# Side-chain changes in an antibody Fv modelled against RsfS

The starting design was an antibody Fv, made of a heavy-chain and a light-chain variable domain, placed against the ribosomal silencing factor RsfS from Bacillota. All structures and outcomes described here were computed, and none was tested experimentally.

Target sequence: MEKILDLILEAVDNKHGKDTVHIALTDAFTDHFIITTGNSPAQTQAIADEVERVMGKENIYVEQREGYREGSWILLDFGNIILHVFLPEQRQYYSLEKLWQ

Starting design: VH: DVQLQESGPSLVKPSQTLSLTCSVTGDVSNLIGWSWIRKFPGNRLEYMGYVFHDRLRRYNPSLKSRISITRDTSKNQYYLDLNSVTTEDTATYYCANGNLVYWGQGTLVTVSA VL: DIVLTQSPATLSVTPGNSVSLSCRASQSVSNYLHWYQQKSHESPRLLIKAASTRLSGIPSRFSGSGSGTDFTLSINSVETEDFGMYFCQQSYNGQVTFGGGTKLEIK

Predicted structure:
């Protein structure tokens, strides 16, 4: 598990995701959130593409993808890990990391 | 400080759609997901699915195309629709938050001709 | 689907005695195994999350242990309010299933 999380974090960093956080969830619907920020829809899409590429090398494929076309809040659902890629305004509005504090 | 309350019909005819509402009150501004669970006669619990912030939905594969869980973005409510019910869908239905800490009181729904 | 098998189905105990309830998973769920209590006419109540973490407000006589496929809920010195149903639940890979339950009843 830590290997997979590290690969995602590295992929996000390679595409210059900012303010990246990992939240471990031991609750019912998923195990991990990774939340990061891109400065444009093109960058949020590039981050998502890189994470999917890296996960594909581990034979881990996205189960659901939301918001990719718009690029303001992209959600990649890998089952036990959910990646959130936000534009700054949307990150502030939804404030997902505050939900587990 | 969170309260969940199920509402809807207590009797539904076979082949119809079972529709329930979960109303959420209290300090709910930071809750991110809502789940439906049912308990059959004989005390068997079944997780039905959840909705995360009107964006991600996951459903129990056994319920596949019969189930829809939705949220009204203008209200503190979320909904369960279960299509084409049979008597085997008779159960007590609970709504709960995404990490299953806060549960409603449950509502018994009987499917009978 | 990950199947959770709880045993025994019914456990009769005299108040004051200690008991252990078993939950076995058909494949590893790591520590993503949670325990609930449900008394008659009440909603399920989460007792233990992540195999061993007791929620706030849950009496210290409840404890959980195990990892992988074999999990145990222990109740030290059962009290009369503890009688009811106990369910395990797993959340591994975002898939949620419940065990069949153990009924804890007075002997």
């Amino acid at each position: 598990m830590e290997k997979i999380l590290d690969l995602i974090l590295e992929a996000v960093d390679n595409k210059h995701g900012k303010d990246t956080v990992h939240i471990a969830l031991t609750d019912a619907f998923t195990d991990h959130f990774i939340i990061t920020t891109g400065n444009s829809p093109a960058q949020t899409q590039a981050i998502a593409d890189e994470v999917e590429r890296v996960m594909g090398k581990e034979n881990i494929y996205v189960e659901q993808r939301e918001g990719y076309r718009e690029g303001s809040w992209i959600l990649l659902d890998f089952g036990n890990i959910i990646l959130h890629v936000f534009l700054p305004e949307q990150r502030q509005y939804y404030s997902l990391e505050k939900l587990w504090q | 400080d969170v309260q969940l309350q199920e509402s809807g019909p207590s009797l539904v005819k076979p082949s119809q759609t079972l529709s329930l509402t979960c109303s959420v009150t209290g300090d709910v501004s930071n809750l991110i997901g809502w789940s439906w669970i049912r308990k059959f006669p004989g005390n068997r619990l079944e997780y039905m699915g959840y909705v995360f912030h009107d964006r991600l939905r996951r459903y129990n594969p056994s319920l596949k195309s019969r189930i829809s869980i939705t949220r009204d973005t203008s209200k503190n409510q979320y909904y369960l629709d279960l299509n084409s019910v049979t008597t085997e869908d008779t159960a007590t239905y609970y709504c709960a938050n995404g990490n299953l800490v806060y549960w409603g009181q449950g509502t018994l729904v009987t499917v009978s001709a | 689907d990950i199947v959770l098998t709880q045993s025994p189905a019914t456990l009769s105990v005299t108040p004051g005695n200690s008991v252990s309830l078993s939950c076995r998973a058909s494949q590893s769920v790591s520590n993503y195994l949670h325990w609930y209590q449900q008394k008659s006419h009440e909603s399920p109540r989460l007792l233990i999350k992540a195999a061993s973490t007791r929620l706030s407000g849950i009496p210290s006589r409840f404890s959980g242990s195990g990892s992988g496929t074999d999990f145990t809920l222990s109740i030290n010195s059962v009290e009369t309010e503890d009688f009811g149903m106990y369910f395990c639940q797993q959340s591994y890979n975002g898939q949620v299933t419940f065990g069949g339950g153990t009924k804890l009843e007075i002997k």

Residues are numbered sequentially along each chain, without an antibody numbering scheme. Heavy-chain CDR-H2 lay across the target's strands, with Phe52 against target Phe33, Trp73, Leu75, His84 and Leu96, and Arg58 in a salt bridge with target Asp77. Heavy-chain Ile32, Tyr50, Asn99 and Leu100 met the target loop from Asp27 to Phe29, while the light chain touched target Ala28, Asp31 and Asn80. Each mutant was made from, and compared with, the best design up to that point, called the baseline.

## 1. Heavy-chain I32V

I32V left the modelled interaction about the same, and the baseline was retained. In CDR-H1, isoleucine had packed against target Phe29 and Trp100, whereas valine met Leu99 and Trp100. The smaller side chain apparently traded one hydrophobic neighbour for another.

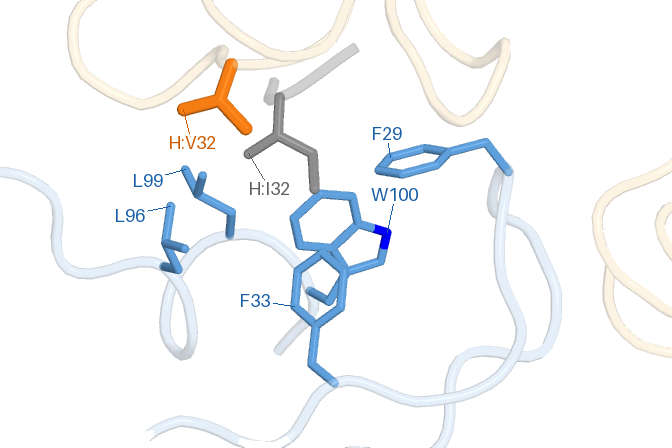
Heavy-chain I32V, with the old side chain in gray, the new in orange, and target residues including Phe29, Leu99 and Trp100 in blue. Here and below, any dashes link polar atoms that lie close in one sampled model; the text follows the consensus of the predictions, so the two can differ.

## 2. Heavy-chain Y50M

With Y50M the modelled interaction grew stronger, and this mutant became the baseline. Both side chains rested on target Phe29, so the contacts alone did not explain the gain. A residue without tyrosine's polar hydroxyl may have suited this nonpolar spot better.

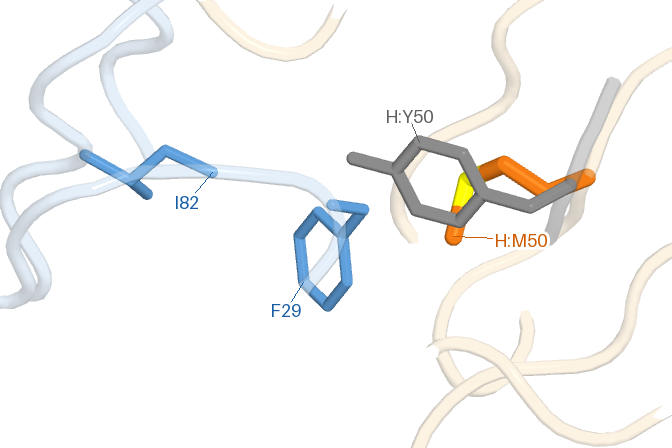
Heavy-chain Y50M beside target Phe29 and Ile82.

## 3. Heavy-chain R58K + light-chain G94V

R58K+G94V weakened the modelled interaction and was not kept. Heavy-chain Arg58 had paired with target Asp77 and hydrogen-bonded to the backbone of target Phe29 and Gly79. Lysine formed salt bridges with target Asp77 and Glu63 but lost both backbone bonds. Light-chain Val94, like the glycine before it, hardly reached the target. The lost bonds were a plausible cause, although the two changes were not separated.

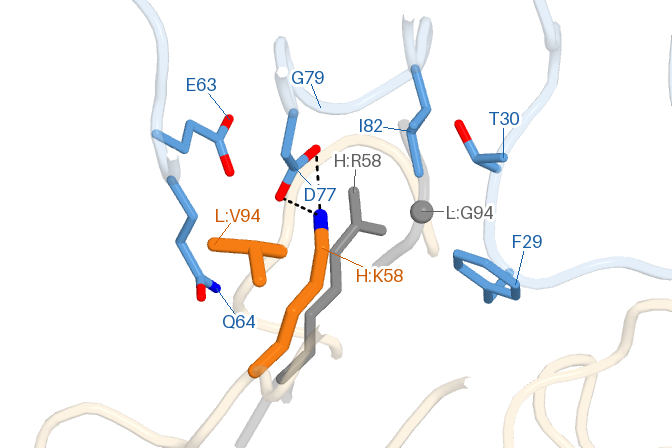
Heavy-chain R58K and light-chain G94V with target Phe29, Glu63, Asp77 and Gly79.

## 4. Heavy-chain R55W

R55W gave a weaker modelled interaction, leaving the baseline in place. Tryptophan covered the same target residues as arginine: Glu66, Trp73 and Leu75. Elsewhere, heavy-chain His53 gained a hydrogen bond to target Tyr94, and light-chain Asn93 lost one to target Asn80. Removing a positive charge beside the acidic Glu66 may have been the cost.

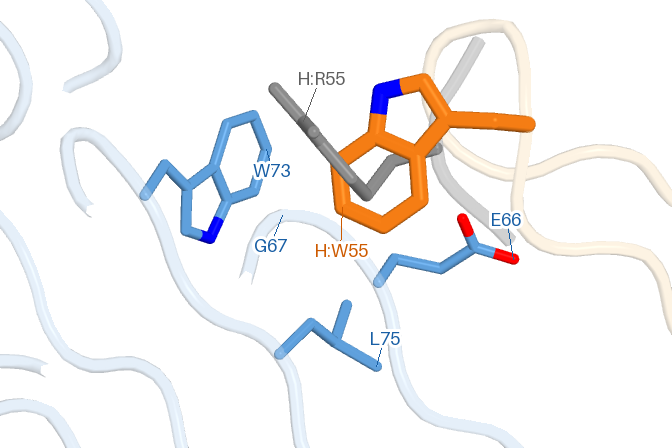
Heavy-chain R55W among target Glu66, Trp73 and Leu75.

## 5. Heavy-chain R55F

The modelled interaction weakened with R55F, which was also set aside. Phenylalanine preserved the packing against target Glu66, Trp73 and Leu75, suggesting that a rigid, neutral ring could occupy this site without replacing arginine's charge or flexibility.

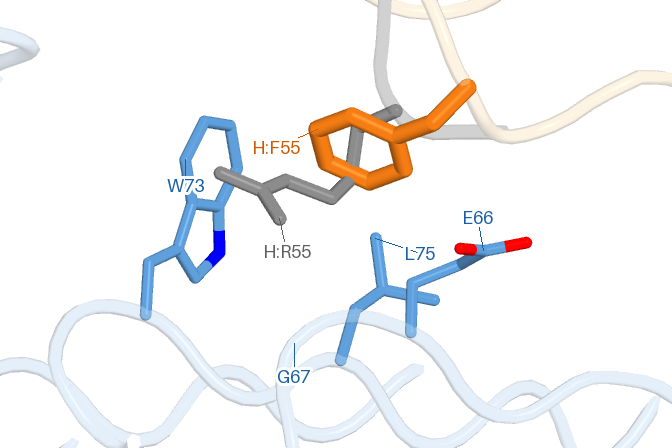
Heavy-chain R55F next to target Glu66, Trp73 and Leu75.

## 6. Heavy-chain I32W

I32W strengthened the modelled interaction and was carried forward. In the baseline, isoleucine touched target Leu99 and Trp100; tryptophan kept both and also reached Ala28 and Phe29. Its broad indole ring probably helped by spanning the hydrophobic surface between the target's loop and helix. Heavy-chain Arg58 also gained packing on target Phe29.

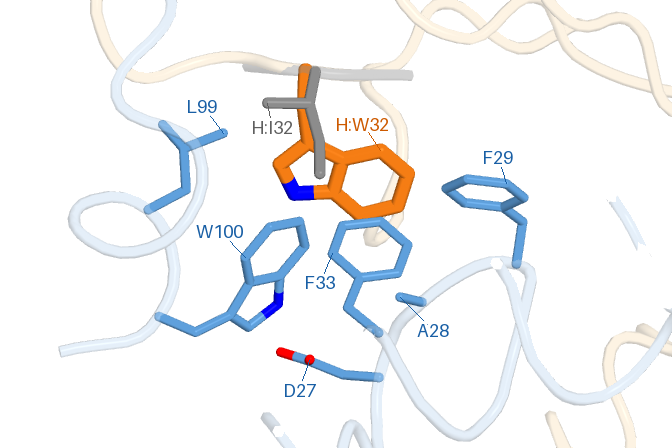
Heavy-chain I32W with target Ala28, Phe29, Leu99 and Trp100.

## 7. Heavy-chain R55N

R55N made the modelled interaction far weaker and was discarded. Arginine had lain against target Trp73 and hydrogen-bonded to its backbone. The mutant could not be placed reliably, so its contacts were unknown, but asparagine has neither arginine's reach nor its charge.

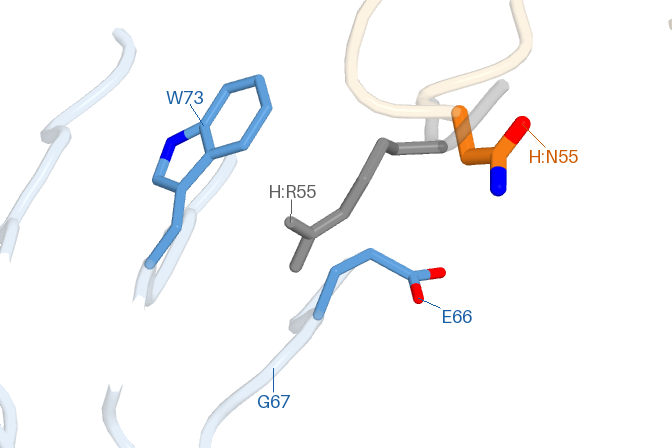
Heavy-chain R55N, laid onto the earlier design's pose, near target Glu66, Gly67 and Trp73.

## 8. Heavy-chain R55L + light-chain N93L

Under R55L+N93L the modelled interaction became much weaker, and the baseline stood. Heavy-chain Leu55 still touched target Trp73 but could not bond to its backbone, while the backbone hydrogen bond from light-chain position 93 moved from target Asp31 to Asn80. The Fv shifted, taking heavy-chain Phe52 away from target Trp73, Leu75 and His84. The loss was consistent with earlier mutants at heavy-chain position 55, though either change could have contributed.

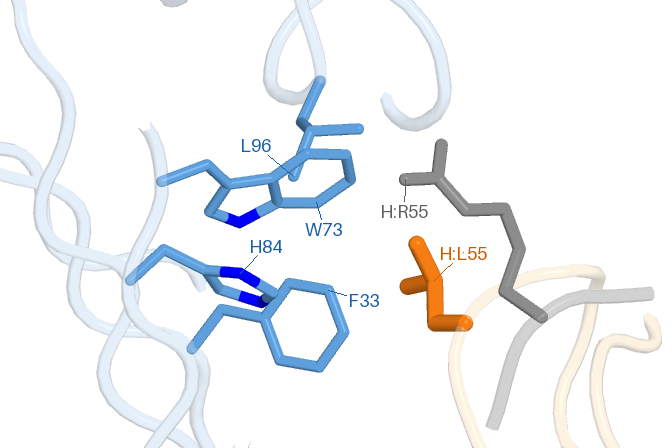
Heavy-chain R55L, with the old binder laid onto the new pose, near target Phe33, Trp73, His84 and Leu96.

## 9. Heavy-chain F52I

F52I sharply weakened the modelled interaction and was dropped. Phenylalanine had nestled among target Phe29, Phe33, Trp73, Leu75, His84 and Leu96, and no dependable arrangement emerged with isoleucine. Hydrophobicity alone therefore seemed insufficient in a pocket so rich in aromatic rings.

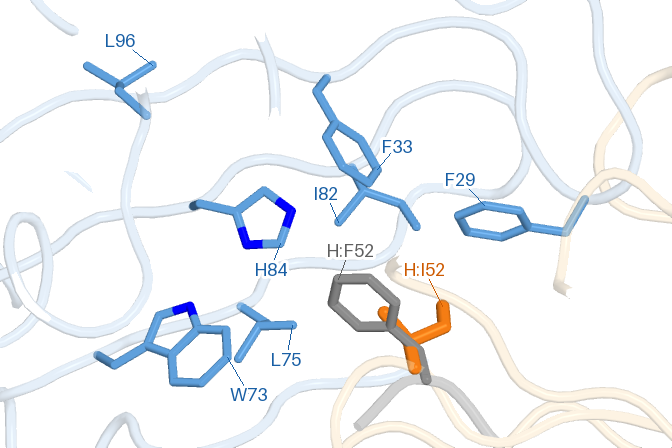
Heavy-chain F52I amid target Phe29, Phe33, Trp73, Leu75, His84 and Leu96.

## 10. Heavy-chain R58M

A far weaker modelled interaction followed R58M, which was not retained. The mutant's position on the target was uncertain. Methionine could supply neither the salt bridge to target Asp77 nor the hydrogen bonds to the backbone of target Phe29 and Gly79. Together with the lysine-containing mutant, this pointed to a need for arginine's guanidinium group, which carries a charge and can donate hydrogen bonds in several directions.

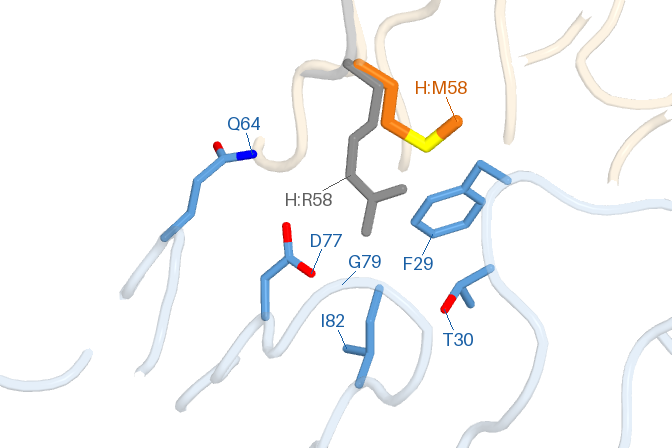
Heavy-chain R58M, laid onto the earlier design's pose, beside target Phe29, Asp77 and Gly79.

## 11. Heavy-chain L56I

L56I left the modelled interaction much weaker, so leucine stayed. Isoleucine kept the contacts with target Gln64, Leu75 and Asp77 but lost Phe29, and the Fv moved. Because these residues are isomers, the likely explanation was shape: isoleucine branches closer to the backbone.

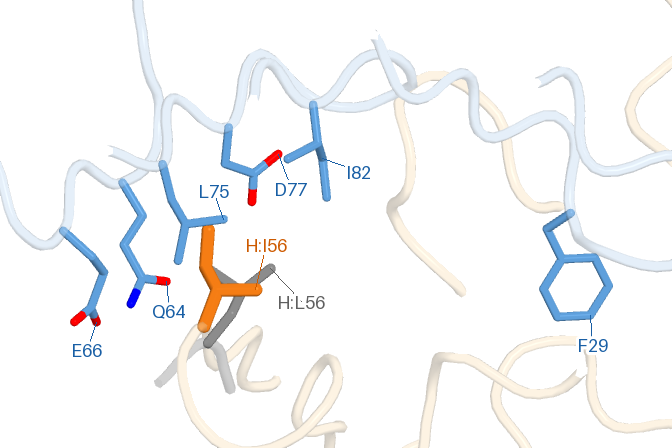
Heavy-chain L56I with target Phe29, Gln64, Leu75 and Asp77.

## 12. Heavy-chain M50Y

The reversion M50Y weakened the modelled interaction, and methionine was retained. Tyrosine again packed on target Phe29, but heavy-chain Arg58 no longer did so, while light-chain Asn93 regained its hydrogen bond to target Asn80. Methionine's predicted advantage over tyrosine thus held with heavy-chain Trp32 present.

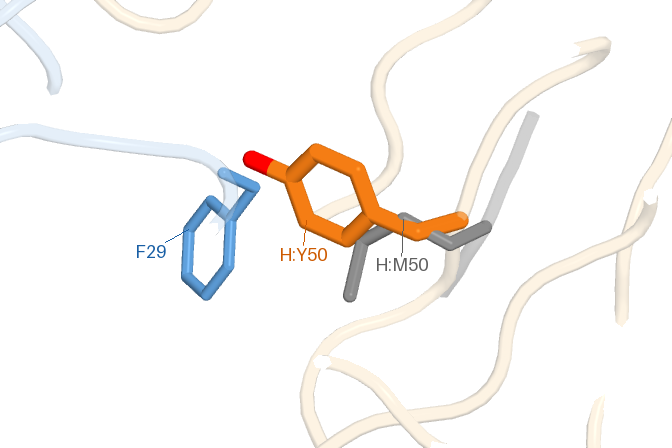
Heavy-chain M50Y against target Phe29.

## 13. Heavy-chain R55K

R55K produced a stronger modelled interaction and became the baseline. Lysine lacked arginine's hydrogen bond to the backbone of target Trp73 in this model, but packed on Leu75 as well as Trp73, and heavy-chain Leu56 reached target Ile82. Unlike the other replacements here, lysine stayed long, flexible and positive, and its slimmer tip may have eased the packing.

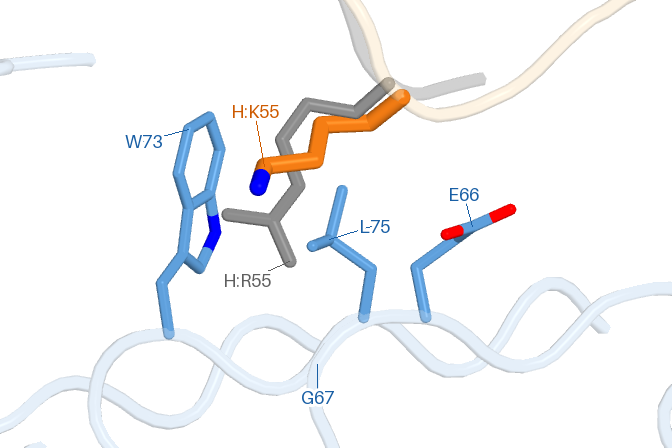
Heavy-chain R55K alongside target Glu66, Trp73 and Leu75.

## 14. Heavy-chain M50F + H53L

The modelled interaction strengthened with M50F+H53L, and both changes were carried forward. Heavy-chain Phe50 kept the contact with target Phe29, offering a ring without a hydroxyl. Heavy-chain Leu53 packed on target Leu99, whereas histidine had faced Trp73 and Tyr94.

Elsewhere in the heavy chain, Trp32 and Lys55 gained hydrogen bonds to the backbone of target Asp27 and Trp73, respectively, and Phe52 reached target Trp100. Some packing was lost, including that of heavy-chain Trp32 on target Leu99. Neither change was tested alone, so the gain belonged to the pair.

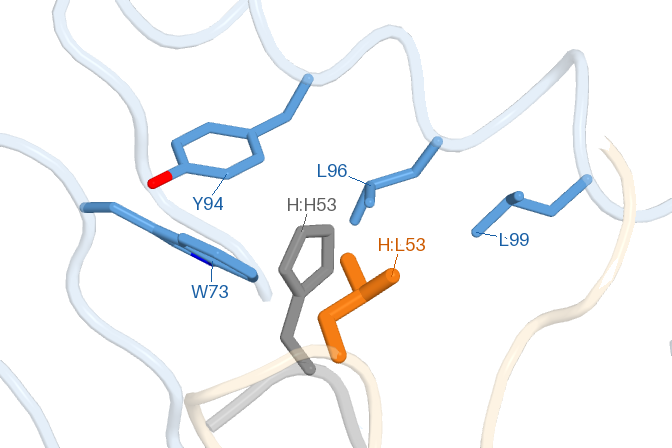
Heavy-chain H53L with target Trp73, Tyr94, Leu96 and Leu99.

## 15. Heavy-chain D54E

D54E made no appreciable difference to the modelled interaction and was not adopted. Aspartate had only grazed target Tyr94, whereas the longer glutamate packed against it and formed a hydrogen bond. That bond may merely have replaced bonds to water.

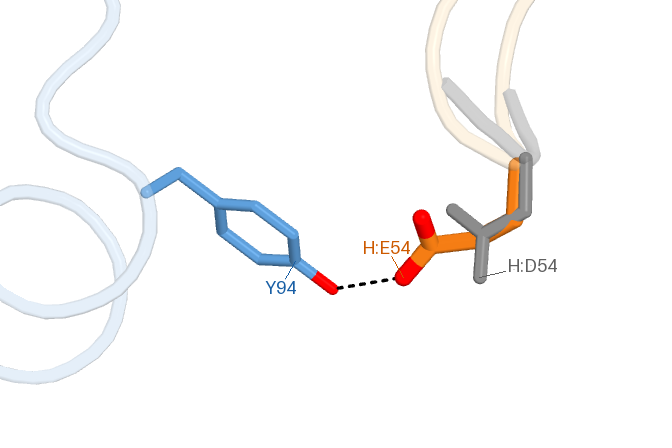
Heavy-chain D54E beside target Tyr94.

## 16. Light-chain G94K

After G94K the modelled interaction was essentially unchanged, and the baseline remained. In CDR-L3, glycine had scarcely touched target Phe29, while lysine formed a salt bridge with target Glu63. Such a pairing at the edge of an interface may gain little over solvation.

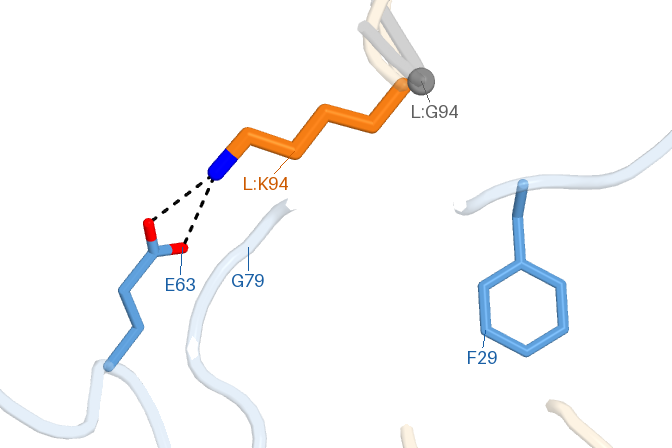
Light-chain G94K with target Phe29, Glu63 and Gly79.

## 17. Heavy-chain S29R

S29R held the modelled interaction roughly level and was not kept. Both serine and arginine only brushed target Leu99, so this CDR-H1 position appeared to lie outside the main interface.

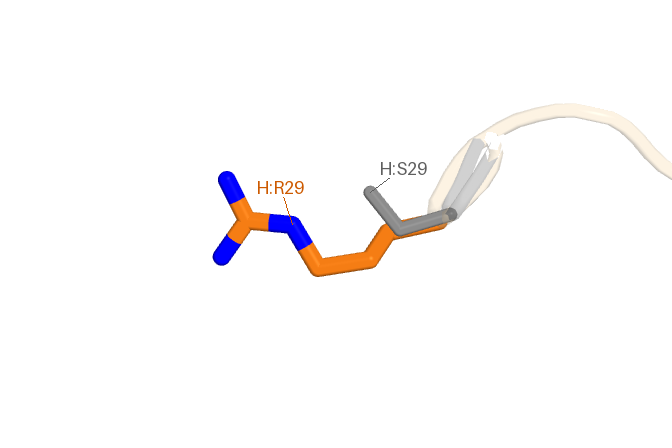
Heavy-chain S29R, with no target residue close enough to be drawn.

## 18. Heavy-chain S29I + W32D

S29I+W32D greatly weakened the modelled interaction and was rejected. Heavy-chain Ile29 made no lasting contact, and Asp32 lost tryptophan's packing on target Ala28, Phe29 and Trp100 and its hydrogen bond to the Asp27 backbone. The Fv shifted, and heavy-chain Phe52 left target Trp73, Leu75 and His84. A small acid on this hydrophobic surface was the likelier cause, though it was not tested alone.

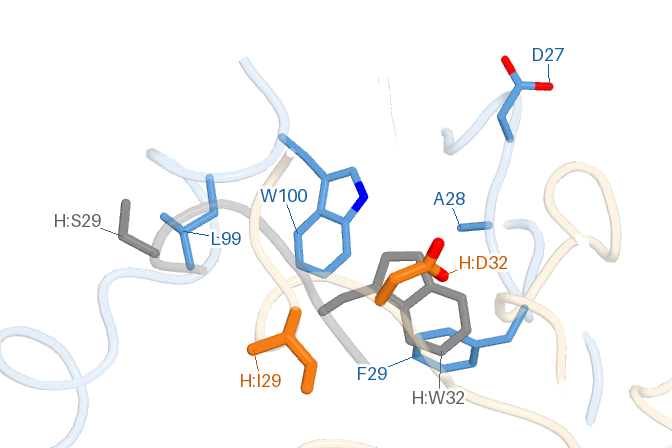
Heavy-chain W32D and S29I near target Asp27, Ala28, Phe29, Leu99 and Trp100.

## The final design and the preferences of RsfS

The best design was mutant 14, which differed from the start by heavy-chain I32W+Y50F+H53L+R55K. Its modelled interaction was far stronger than that of the starting design, and its interface was predicted with confidence.

Final design: VH: DVQLQESGPSLVKPSQTLSLTCSVTGDVSNLWGWSWIRKFPGNRLEYMGFVFLDKLRRYNPSLKSRISITRDTSKNQYYLDLNSVTTEDTATYYCANGNLVYWGQGTLVTVSA VL: DIVLTQSPATLSVTPGNSVSLSCRASQSVSNYLHWYQQKSHESPRLLIKAASTRLSGIPSRFSGSGSGTDFTLSINSVETEDFGMYFCQQSYNGQVTFGGGTKLEIK

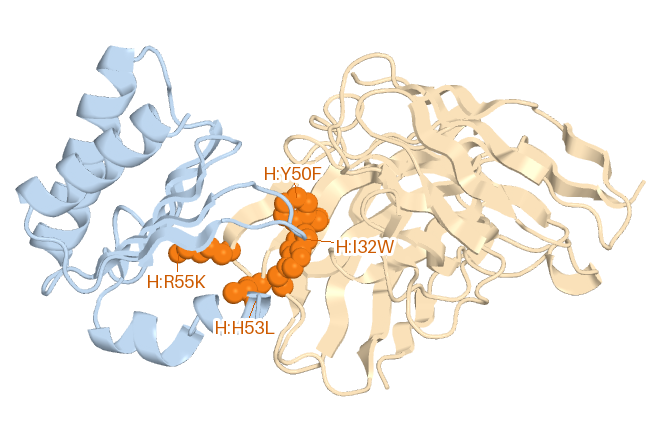
The final complex, with the target in pale blue, the binder in pale orange, and side chains that differ from the start as orange spheres.

The predictions favored a hydrophobic centre supplied by the heavy chain: Phe52 in the target's aromatic pocket, Trp32 across target Ala28, Phe29 and Trp100, and Leu56 over target Phe29 and Leu75. At heavy-chain position 50 they preferred methionine to tyrosine, and then phenylalanine in combination with Leu53. Around this centre they favored long, positive heavy-chain side chains, with lysine at 55 near target Glu66 and Trp73, and arginine at 58 to engage target Asp77 and the nearby backbone.

They argued against isoleucine at heavy-chain 52 or 56, neutral replacements at 55 or 58 and, less certainly, an acid at 32. Extra polar contacts from heavy-chain 54 or light-chain 94 brought no predicted benefit.